Interviewer: What is the target, and where does the binder sit?

Designer: It is a DUF695 domain-containing protein from Gammaproteobacteria. The binder, a nanobody, is modelled across a site made of helices, strands and loops. All structures and binding effects here are computed, not measured.

Interviewer: Here is the target sequence: MPKISISCSNPVKDIEATKLLHKSLGWAVGNASNMLAMGERGFFYTCQLYLNDHMEHDKNIRAIIDFFQSKEIPLTIIEIGDDEEWGSIDPSNLDDIKISEELMLNELNSSGDYSD

And the starting nanobody: QLQLQESGPGLVKPSETLSLTCTVSGGPVNLFMIYWGWIRQPPGKGLEWIGHIGYLGLTLQNPSLENRVTISVDTSKNQFSLKLSSVTAADTAVYYCARTENAGREYDHRGQGTLVTVSS

The two are predicted to dock like this:
């Protein structure tokens, strides 16, 4: 059951992106703006897949990818295992845990509630 | 084992600044994707998020308190702090320091809490 986090690969100043984080993800406007301005280290969406709330995360991840693709704003998506903690990750080398938007969507598109 | 302990004055006069410190033991404060924050519970009410500070100083705050809240980290002492300015009786509450893995609302560690009373 992988854990994932999403940020923008570069600092972003965009009113519509701020609105997305506010209205769809529940961030206060100022906090959403601050996370987007941080760029890659401003992870504004973090979840664990295939739990009771998986369909909510599926919907939100697709909405995030669709929006930022339409604006040609690159995302950073990182993934760790069920038994890993974010606090144990060395932030100087994220390349080992990055996944592409295509791989993220392929994972969500796979069938079966118990693909382990 | 990670432990969080609040410290600071239990009584603060109206219009003054409430100042609390959280001492963290069992792990460092400067970790990737780890946020350190403050929540409070006024008498007879639910928990209210105050704000938190994360890796590289990313600060997120409750908009209703934003003008009055300062959160800071002292990595040399393994502590983080809250300053809440211009307090009134409405700021009387039990204050908790807490940790979360994602700038979100679910805390995985919390202190025992400390009552701060705002009174003349």
């Amino acid at each position: 059951m992988p854990k994932i986090s999403i940020s923008c690969s570069n600092p972003v100043k965009d009113i519509e992106a701020t609105k997305l984080l506010h209205k769809s993800l529940g961030w206060a406007v100022g906090n959403a703006s601050n996370m987007l301005a941080m760029g890659e280290r401003g992870f504004f969406y973090t979840c664990q897949l295939y739990l009771n709330d998986h369909m909510e995360h599926d919907k939100n991840i697709r909405a995030i990818i669709d929006f930022f693709q339409s604006k040609e704003i690159p995302l950073t998506i990182i993934e760790i295992g069920d038994d890993e903690e974010w606090g144990s990750i060395d932030p100087s080398n994220l390349d080992d845990i990055k996944i592409s938007e295509e791989l993220m969507l392929n994972e969500l598109n796979s069938s079966g509630d118990y693909s382990d | 084992q990670l432990q969080l302990q609040e410290s600071g004055p239990g009584l603060v006069k109206p219009s003054e600044t409430l100042s609390l410190t959280c001492t963290v033991s069992g792990g460092p404060v400067n970790l990737f994707m780890i946020y350190w924050g403050w929540i409070r519970q006024p008498p007879g009410k639910g928990l209210e998020w105050i704000g938190h500070i994360g890796y590289l100083g990313l600060t997120l705050q409750n908009p209703s308190l934003e003008n009055r809240v300062t959160i800071s980290v002292d990595t040399s002492k393994n502590q983080f702090s809250l300053k809440l300015s211009s307090v009134t009786a409405a700021d009387t509450a039990v204050y908790y320091c807490a940790r979360t893995e994602n700038a979100g609302r679910e805390y995985d560690h919390r202190g025992q809490g400390t009552l701060v009373t705002v009174s003349s």

Numbering is sequential along each chain, not by an antibody scheme, and each round's binder substitutions are judged against the running best. What does G to Q at position 104 do?

Designer: G104, in CDR3, has no steady contact with the target. The variant is predicted to bind better and becomes the running best. Glutamine lies against target W27 and hydrogen bonds to the backbone of target L25, probably reaching surface that glycine cannot.

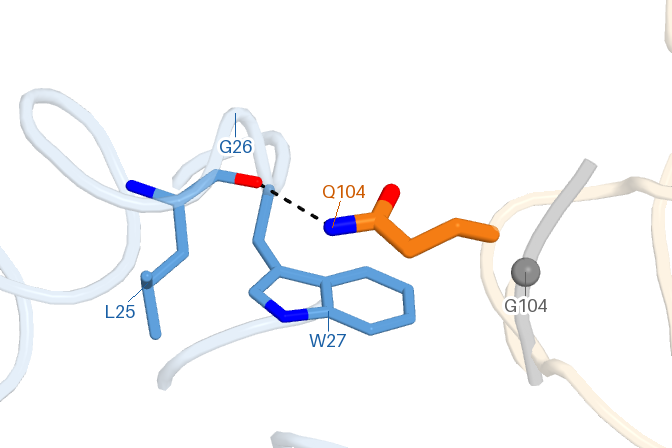
G to Q at position 104 near target L25, G26 and W27, with the old side chain gray, the new one orange and target residues blue. Throughout, dashed lines are the polar contacts of just the one model drawn; a bond that most other predictions lack is treated as absent in the text.

Interviewer: What about A to Y at position 103 with Q to N at position 104?

Designer: Both old residues touch target W27, and Q104 bonds to target L25. Predicted affinity decreases. Tyrosine still meets W27, but asparagine loses contact, perhaps because it is shorter. Either substitution could be responsible.

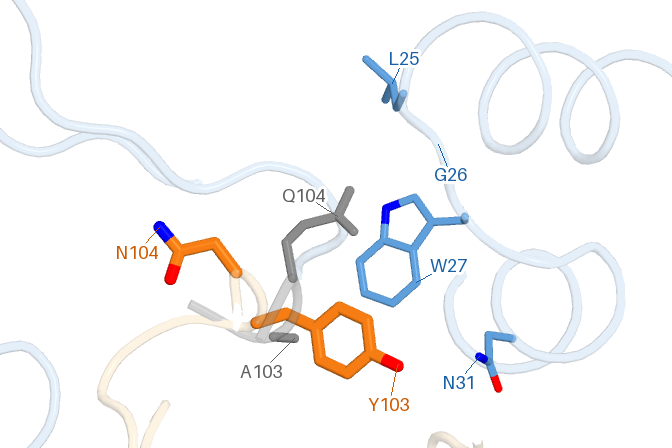
A to Y at position 103 and Q to N at position 104, near target L25, W27 and N31.

Interviewer: And F to K at position 32?

Designer: F32, in CDR1, nestles among target F43, I78, W86, I89, P91 and L94, with a backbone hydrogen bond to G87. The predicted loss is large, and no reliable bound arrangement emerges. A charged lysine presumably suits this hydrophobic pocket poorly.

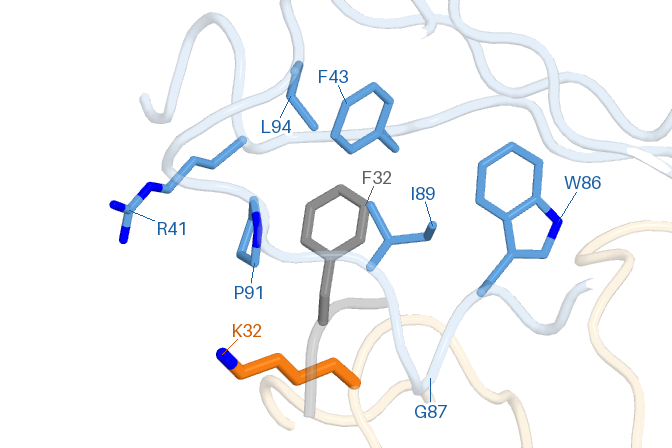
F to K at position 32, near target F43, W86 and I89.

Interviewer: V to I at position 29 with L to E at position 31?

Designer: In CDR1, V29 makes no lasting contact, while L31 rests on target G87. This is a poorer predicted binder. I29 stays out of contact, E31 still meets G87, and contacts elsewhere shift both ways without clearly explaining the loss.

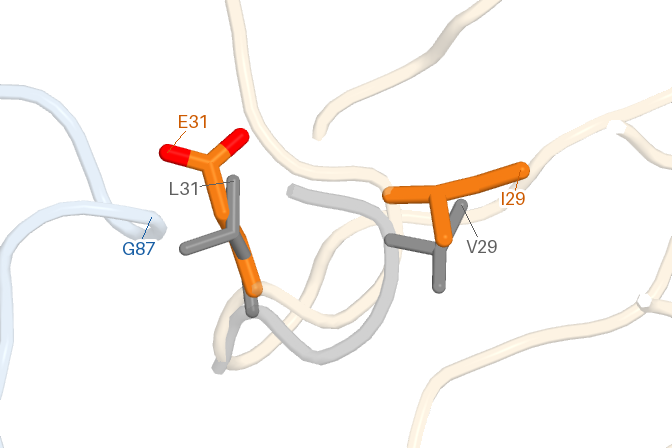
V to I at position 29 and L to E at position 31, near target G87.

Interviewer: How about F to V at position 32 with Y to W at position 55?

Designer: F32 fills the pocket, and Y55, in CDR2, touches target P91. The pair is predicted to bind far worse, and its placement is uncertain. Valine may be too small for the pocket, though tryptophan could also contribute.

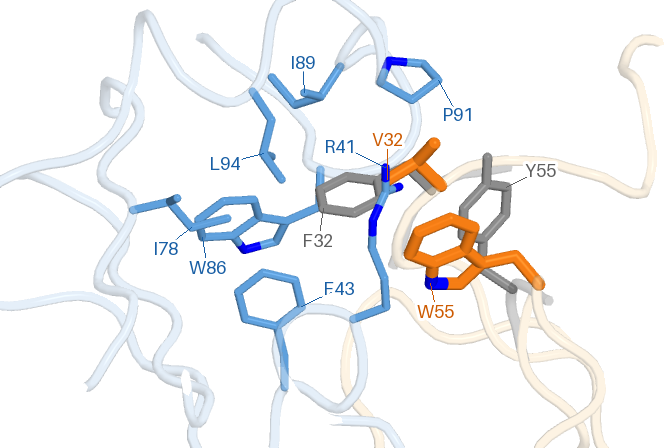
F to V at position 32 and Y to W at position 55, near target F43, W86 and P91.

Interviewer: L to I at position 31?

Designer: L31 leans on target G87. Predicted affinity is about the same, so leucine stays. Isoleucine makes the same contact, suggesting that either branching pattern fits.

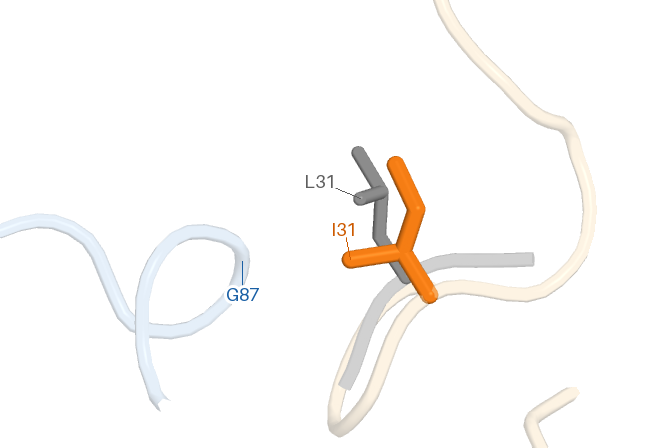
L to I at position 31, beside target G87.

Interviewer: What happens with L to N at position 56 and R to G at position 105?

Designer: L56, in CDR2, lies against target R41, while R105, in CDR3, has no steady partner in the running best. The predicted gain is large, and both substitutions carry forward. N56 touches target M38 and R41 and hydrogen bonds to the R41 backbone, while G105 has no stable contact. Binder Y55 leaves target P91 to bond to that same backbone, binder N102 bonds to the backbone of target T46, and binder E101 is no longer near the like charge of target E85. Better polar pairing may explain the gain, but neither substitution can take sole credit.

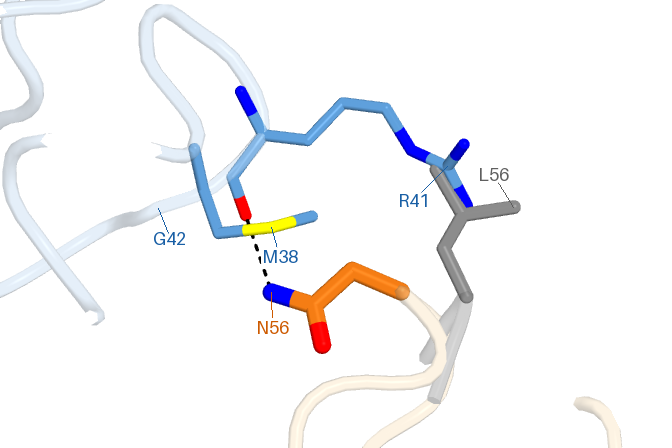
L to N at position 56, near target M38, R41 and G42.

Interviewer: And M to L at position 33?

Designer: M33, in CDR1, sits against target F43 and W86. Predicted binding is essentially unchanged, and methionine stays. Leucine keeps both contacts, although binder N102 no longer rests on target T46. Either hydrophobic side chain seems to suit these rings.

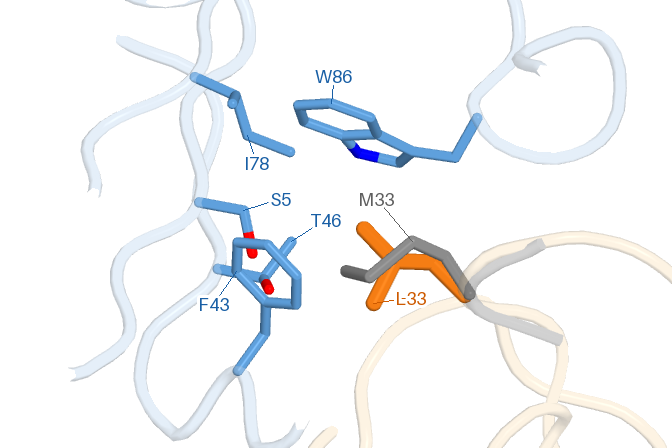
M to L at position 33, near target F43, T46 and W86.

Interviewer: F to M at position 32 with L to T at position 60?

Designer: F32 occupies the pocket, and L60, in CDR2, covers target W27, N31 and M35. Predicted affinity decreases sharply, with no dependable model of the complex. Both hydrophobic contacts may suffer, since methionine lacks a ring and threonine is small and polar.

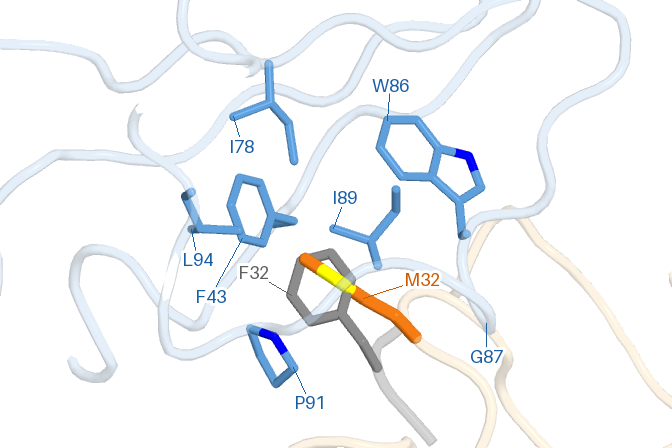
F to M at position 32, near target F43, I78 and W86.

Interviewer: What about F to L at position 32 with N to L at position 56?

Designer: F32 spans the pocket, while N56 meets target M38 and bonds to R41. The result is a far poorer predicted binder. L32 retains only target P91, L56 merely grazes its partners, and neither position 55 nor 56 bonds to the R41 backbone. An underfilled pocket and missing bonds probably both matter.

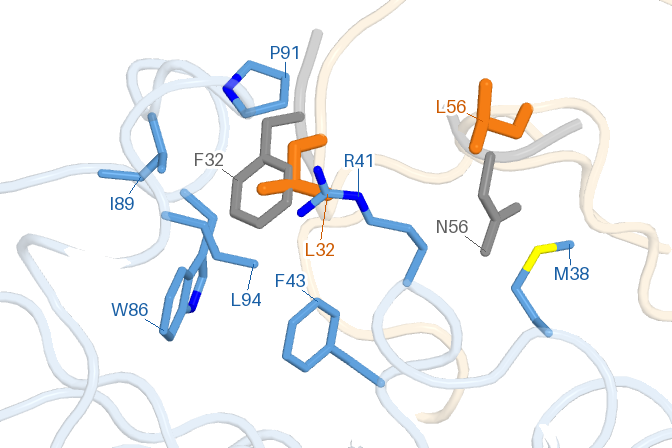
F to L at position 32 and N to L at position 56, near target M38, R41 and P91.

Interviewer: F to E at position 32 with A to R at position 103?

Designer: F32 sits in the pocket and A103 on target W27. There is a large predicted loss, and the nanobody cannot be placed with confidence. Burying glutamate is likely costly, and arginine may add to that cost.

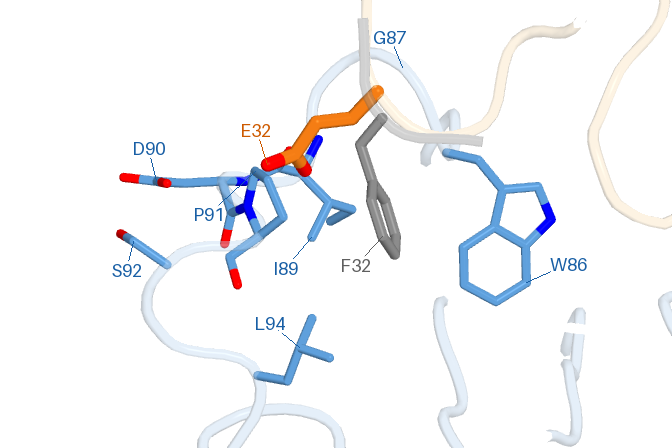
F to E at position 32, overlaid on the running best's pose, near target W86, I89 and D90.

Interviewer: How does F to W at position 32 fare with L to W at position 60?

Designer: F32 contacts the pocket, and L60 the patch of target W27, N31 and M35. The variant is predicted to bind much worse. W32 misses target I78 and W86, W60 keeps only W27, and binder Q61 and P63 lose their contacts with target N31 and A28. The bulkier rings may keep the surfaces from seating together.

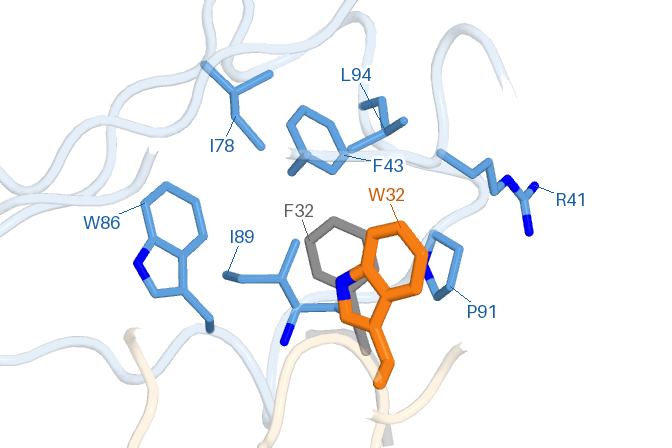
F to W at position 32, near target F43, I78 and W86.

Interviewer: Y to M at position 35 with Q to L at position 104?

Designer: Binder Y35, in CDR1, brushes target M35 and F43. Q104 now hydrogen bonds to target W27 and the backbone of L25 and G26. Predicted affinity decreases. The new methionine has no steady contact, and leucine touches W27 without those bonds. Losing the amide is a plausible cause, though it is not isolated.

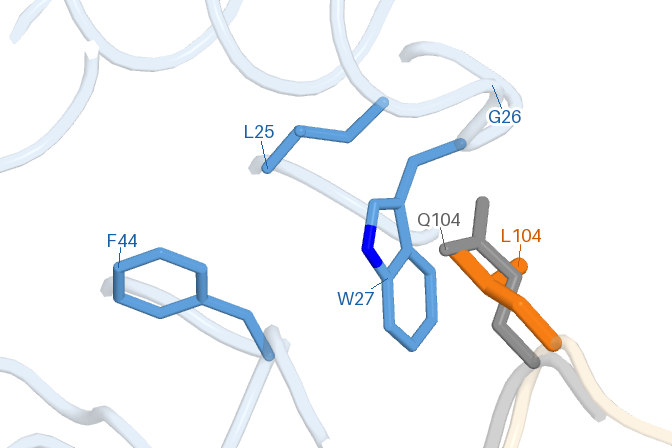
Q to L at position 104, near target L25, G26 and W27.

Interviewer: And F to Y at position 32 with Y to R at position 55?

Designer: F32 lies in the pocket, and Y55 bonds to the backbone of target R41. The predicted loss is large. Y32 reaches only target I89 and P91, and R55 just skims P91. The pocket may not accommodate a hydroxyl, and arginine may be unwelcome near the positive R41.

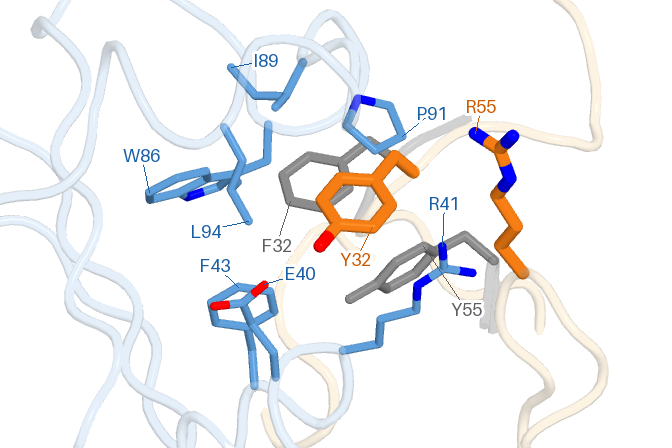
F to Y at position 32 and Y to R at position 55, near target R41, I89 and P91.

Interviewer: N to Q at position 56 with L to S at position 60?

Designer: N56 engages target M38 and R41, and L60 covers target W27, N31 and M35. This is a much poorer predicted binder. Q56 keeps only M38, S60 has just a hydrogen bond to N31, and binder Q61 and P63 lose their contacts. Glutamine may be too long for the R41 backbone bond, and serine too small for its patch.

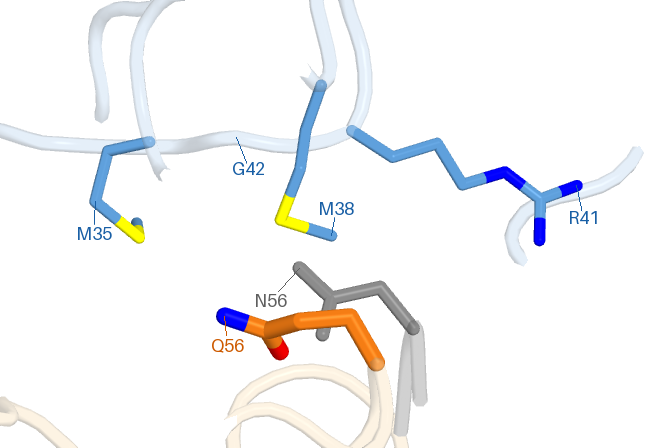
N to Q at position 56, near target M38 and R41.

Interviewer: What does E to R at position 101 do?

Designer: E101, in CDR3, rests against target W86. The variant is predicted to bind worse. Arginine finds no steady partner, and binder I34 and N102 lose target G87 and T46 respectively, so the substitution seems to unsettle nearby contacts too.

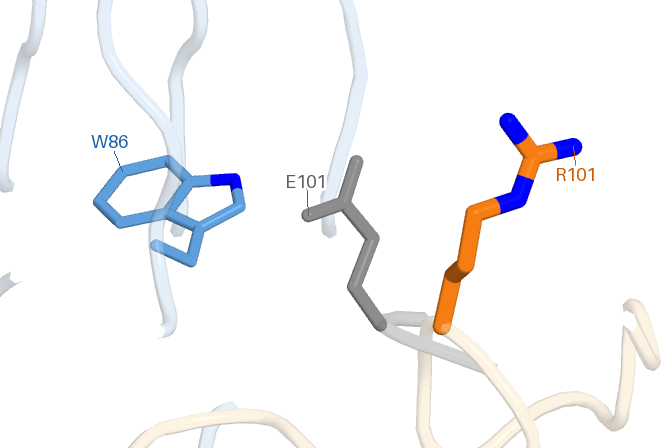
E to R at position 101, beside target W86.

Interviewer: L to E at position 31 with Q to Y at position 61?

Designer: L31 touches target G87, and Q61, in CDR2, bonds through its backbone to target N31. The pair brings a predicted loss. Both contacts persist, so they do not explain it. Both rounds with E31 lose predicted affinity, but neither tests it alone.

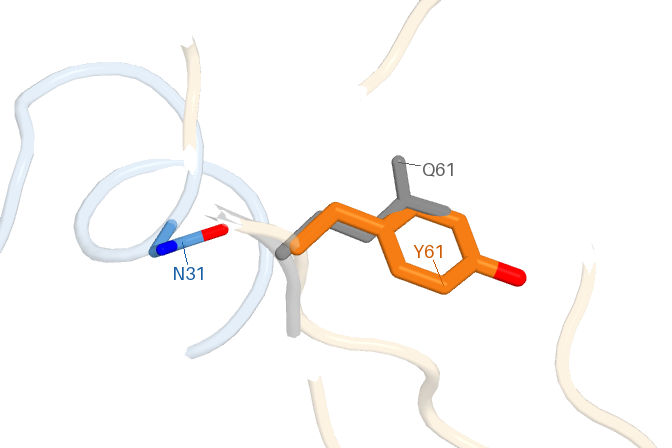
Q to Y at position 61, beside target N31.

Interviewer: How about I to Y at position 34?

Designer: I34, in CDR1, also touches target G87. Predicted affinity holds about level, and isoleucine stays. Tyrosine keeps the contact, so there appears to be room for a ring but little reward.

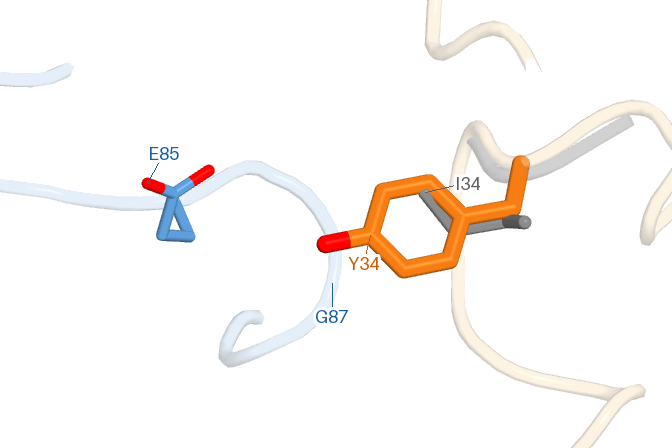
I to Y at position 34, near target E85 and G87.

Interviewer: And T to S at position 100 with E to D at position 106?

Designer: Neither CDR3 residue has a lasting target contact. Predicted affinity increases, and both substitutions are kept. The new residues have none either, but binder A103 gains target M35, and binder Q104 trades its bond to the backbone of target L25 for one to T46. Binder N102 loses its own T46 bond, and binder E101 again nears target E85. The loop may settle differently, though these mixed changes leave the reason uncertain.

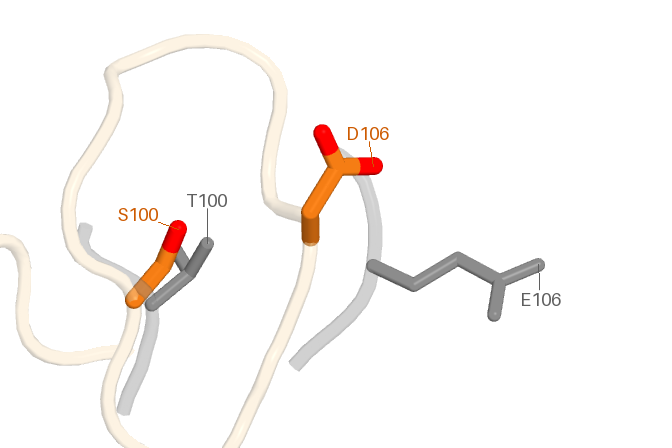
T to S at position 100 and E to D at position 106, with no target residue close enough to draw.

Interviewer: Which design ranks highest overall?

Designer: The one carrying N56, S100, Q104, G105 and D106. It has a confidently modelled interface and is predicted to bind far better than the start: QLQLQESGPGLVKPSETLSLTCTVSGGPVNLFMIYWGWIRQPPGKGLEWIGHIGYNGLTLQNPSLENRVTISVDTSKNQFSLKLSSVTAADTAVYYCARSENAQGDYDHRGQGTLVTVSS

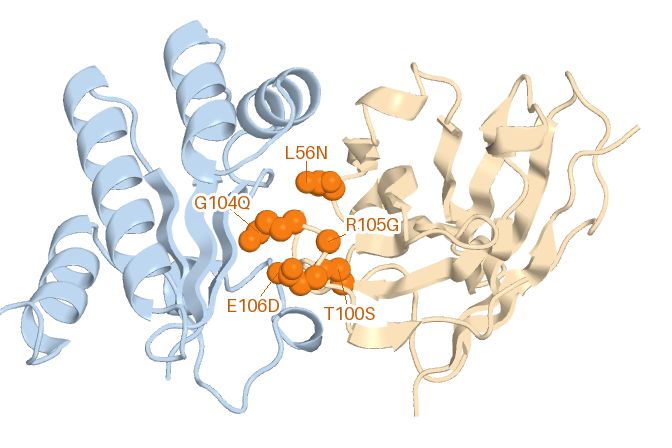
The whole final complex, with the target pale blue, the binder pale orange and side chains that differ from the start as orange spheres.

Interviewer: What does this target want from a binder?

Designer: The predictions favor phenylalanine at position 32, in the pocket around target F43, I78 and W86. Every variant replacing it shows a large predicted loss, though only lysine is tested alone. They also favor methionine or leucine at 33, and leucine at 60 against target W27 and M35.

Around those hydrophobic contacts, they favor polar groups that reach the target's backbone: tyrosine at 55 and asparagine at 56 beside target R41, and glutamine at 104 near target W27 and T46. The evidence for 55, 56 and 60 comes from paired substitutions, as does that for S100, G105 and D106, which may help indirectly. Position 31 tolerates isoleucine, and 34 tolerates tyrosine.

The predictions argue against charge or a different size at 32, arginine at 101, and exchanging the amides at 56 and 104 for leucine or an amide of another length. More tentatively, they disfavor small polar or very bulky residues at 60, and glutamate at 31.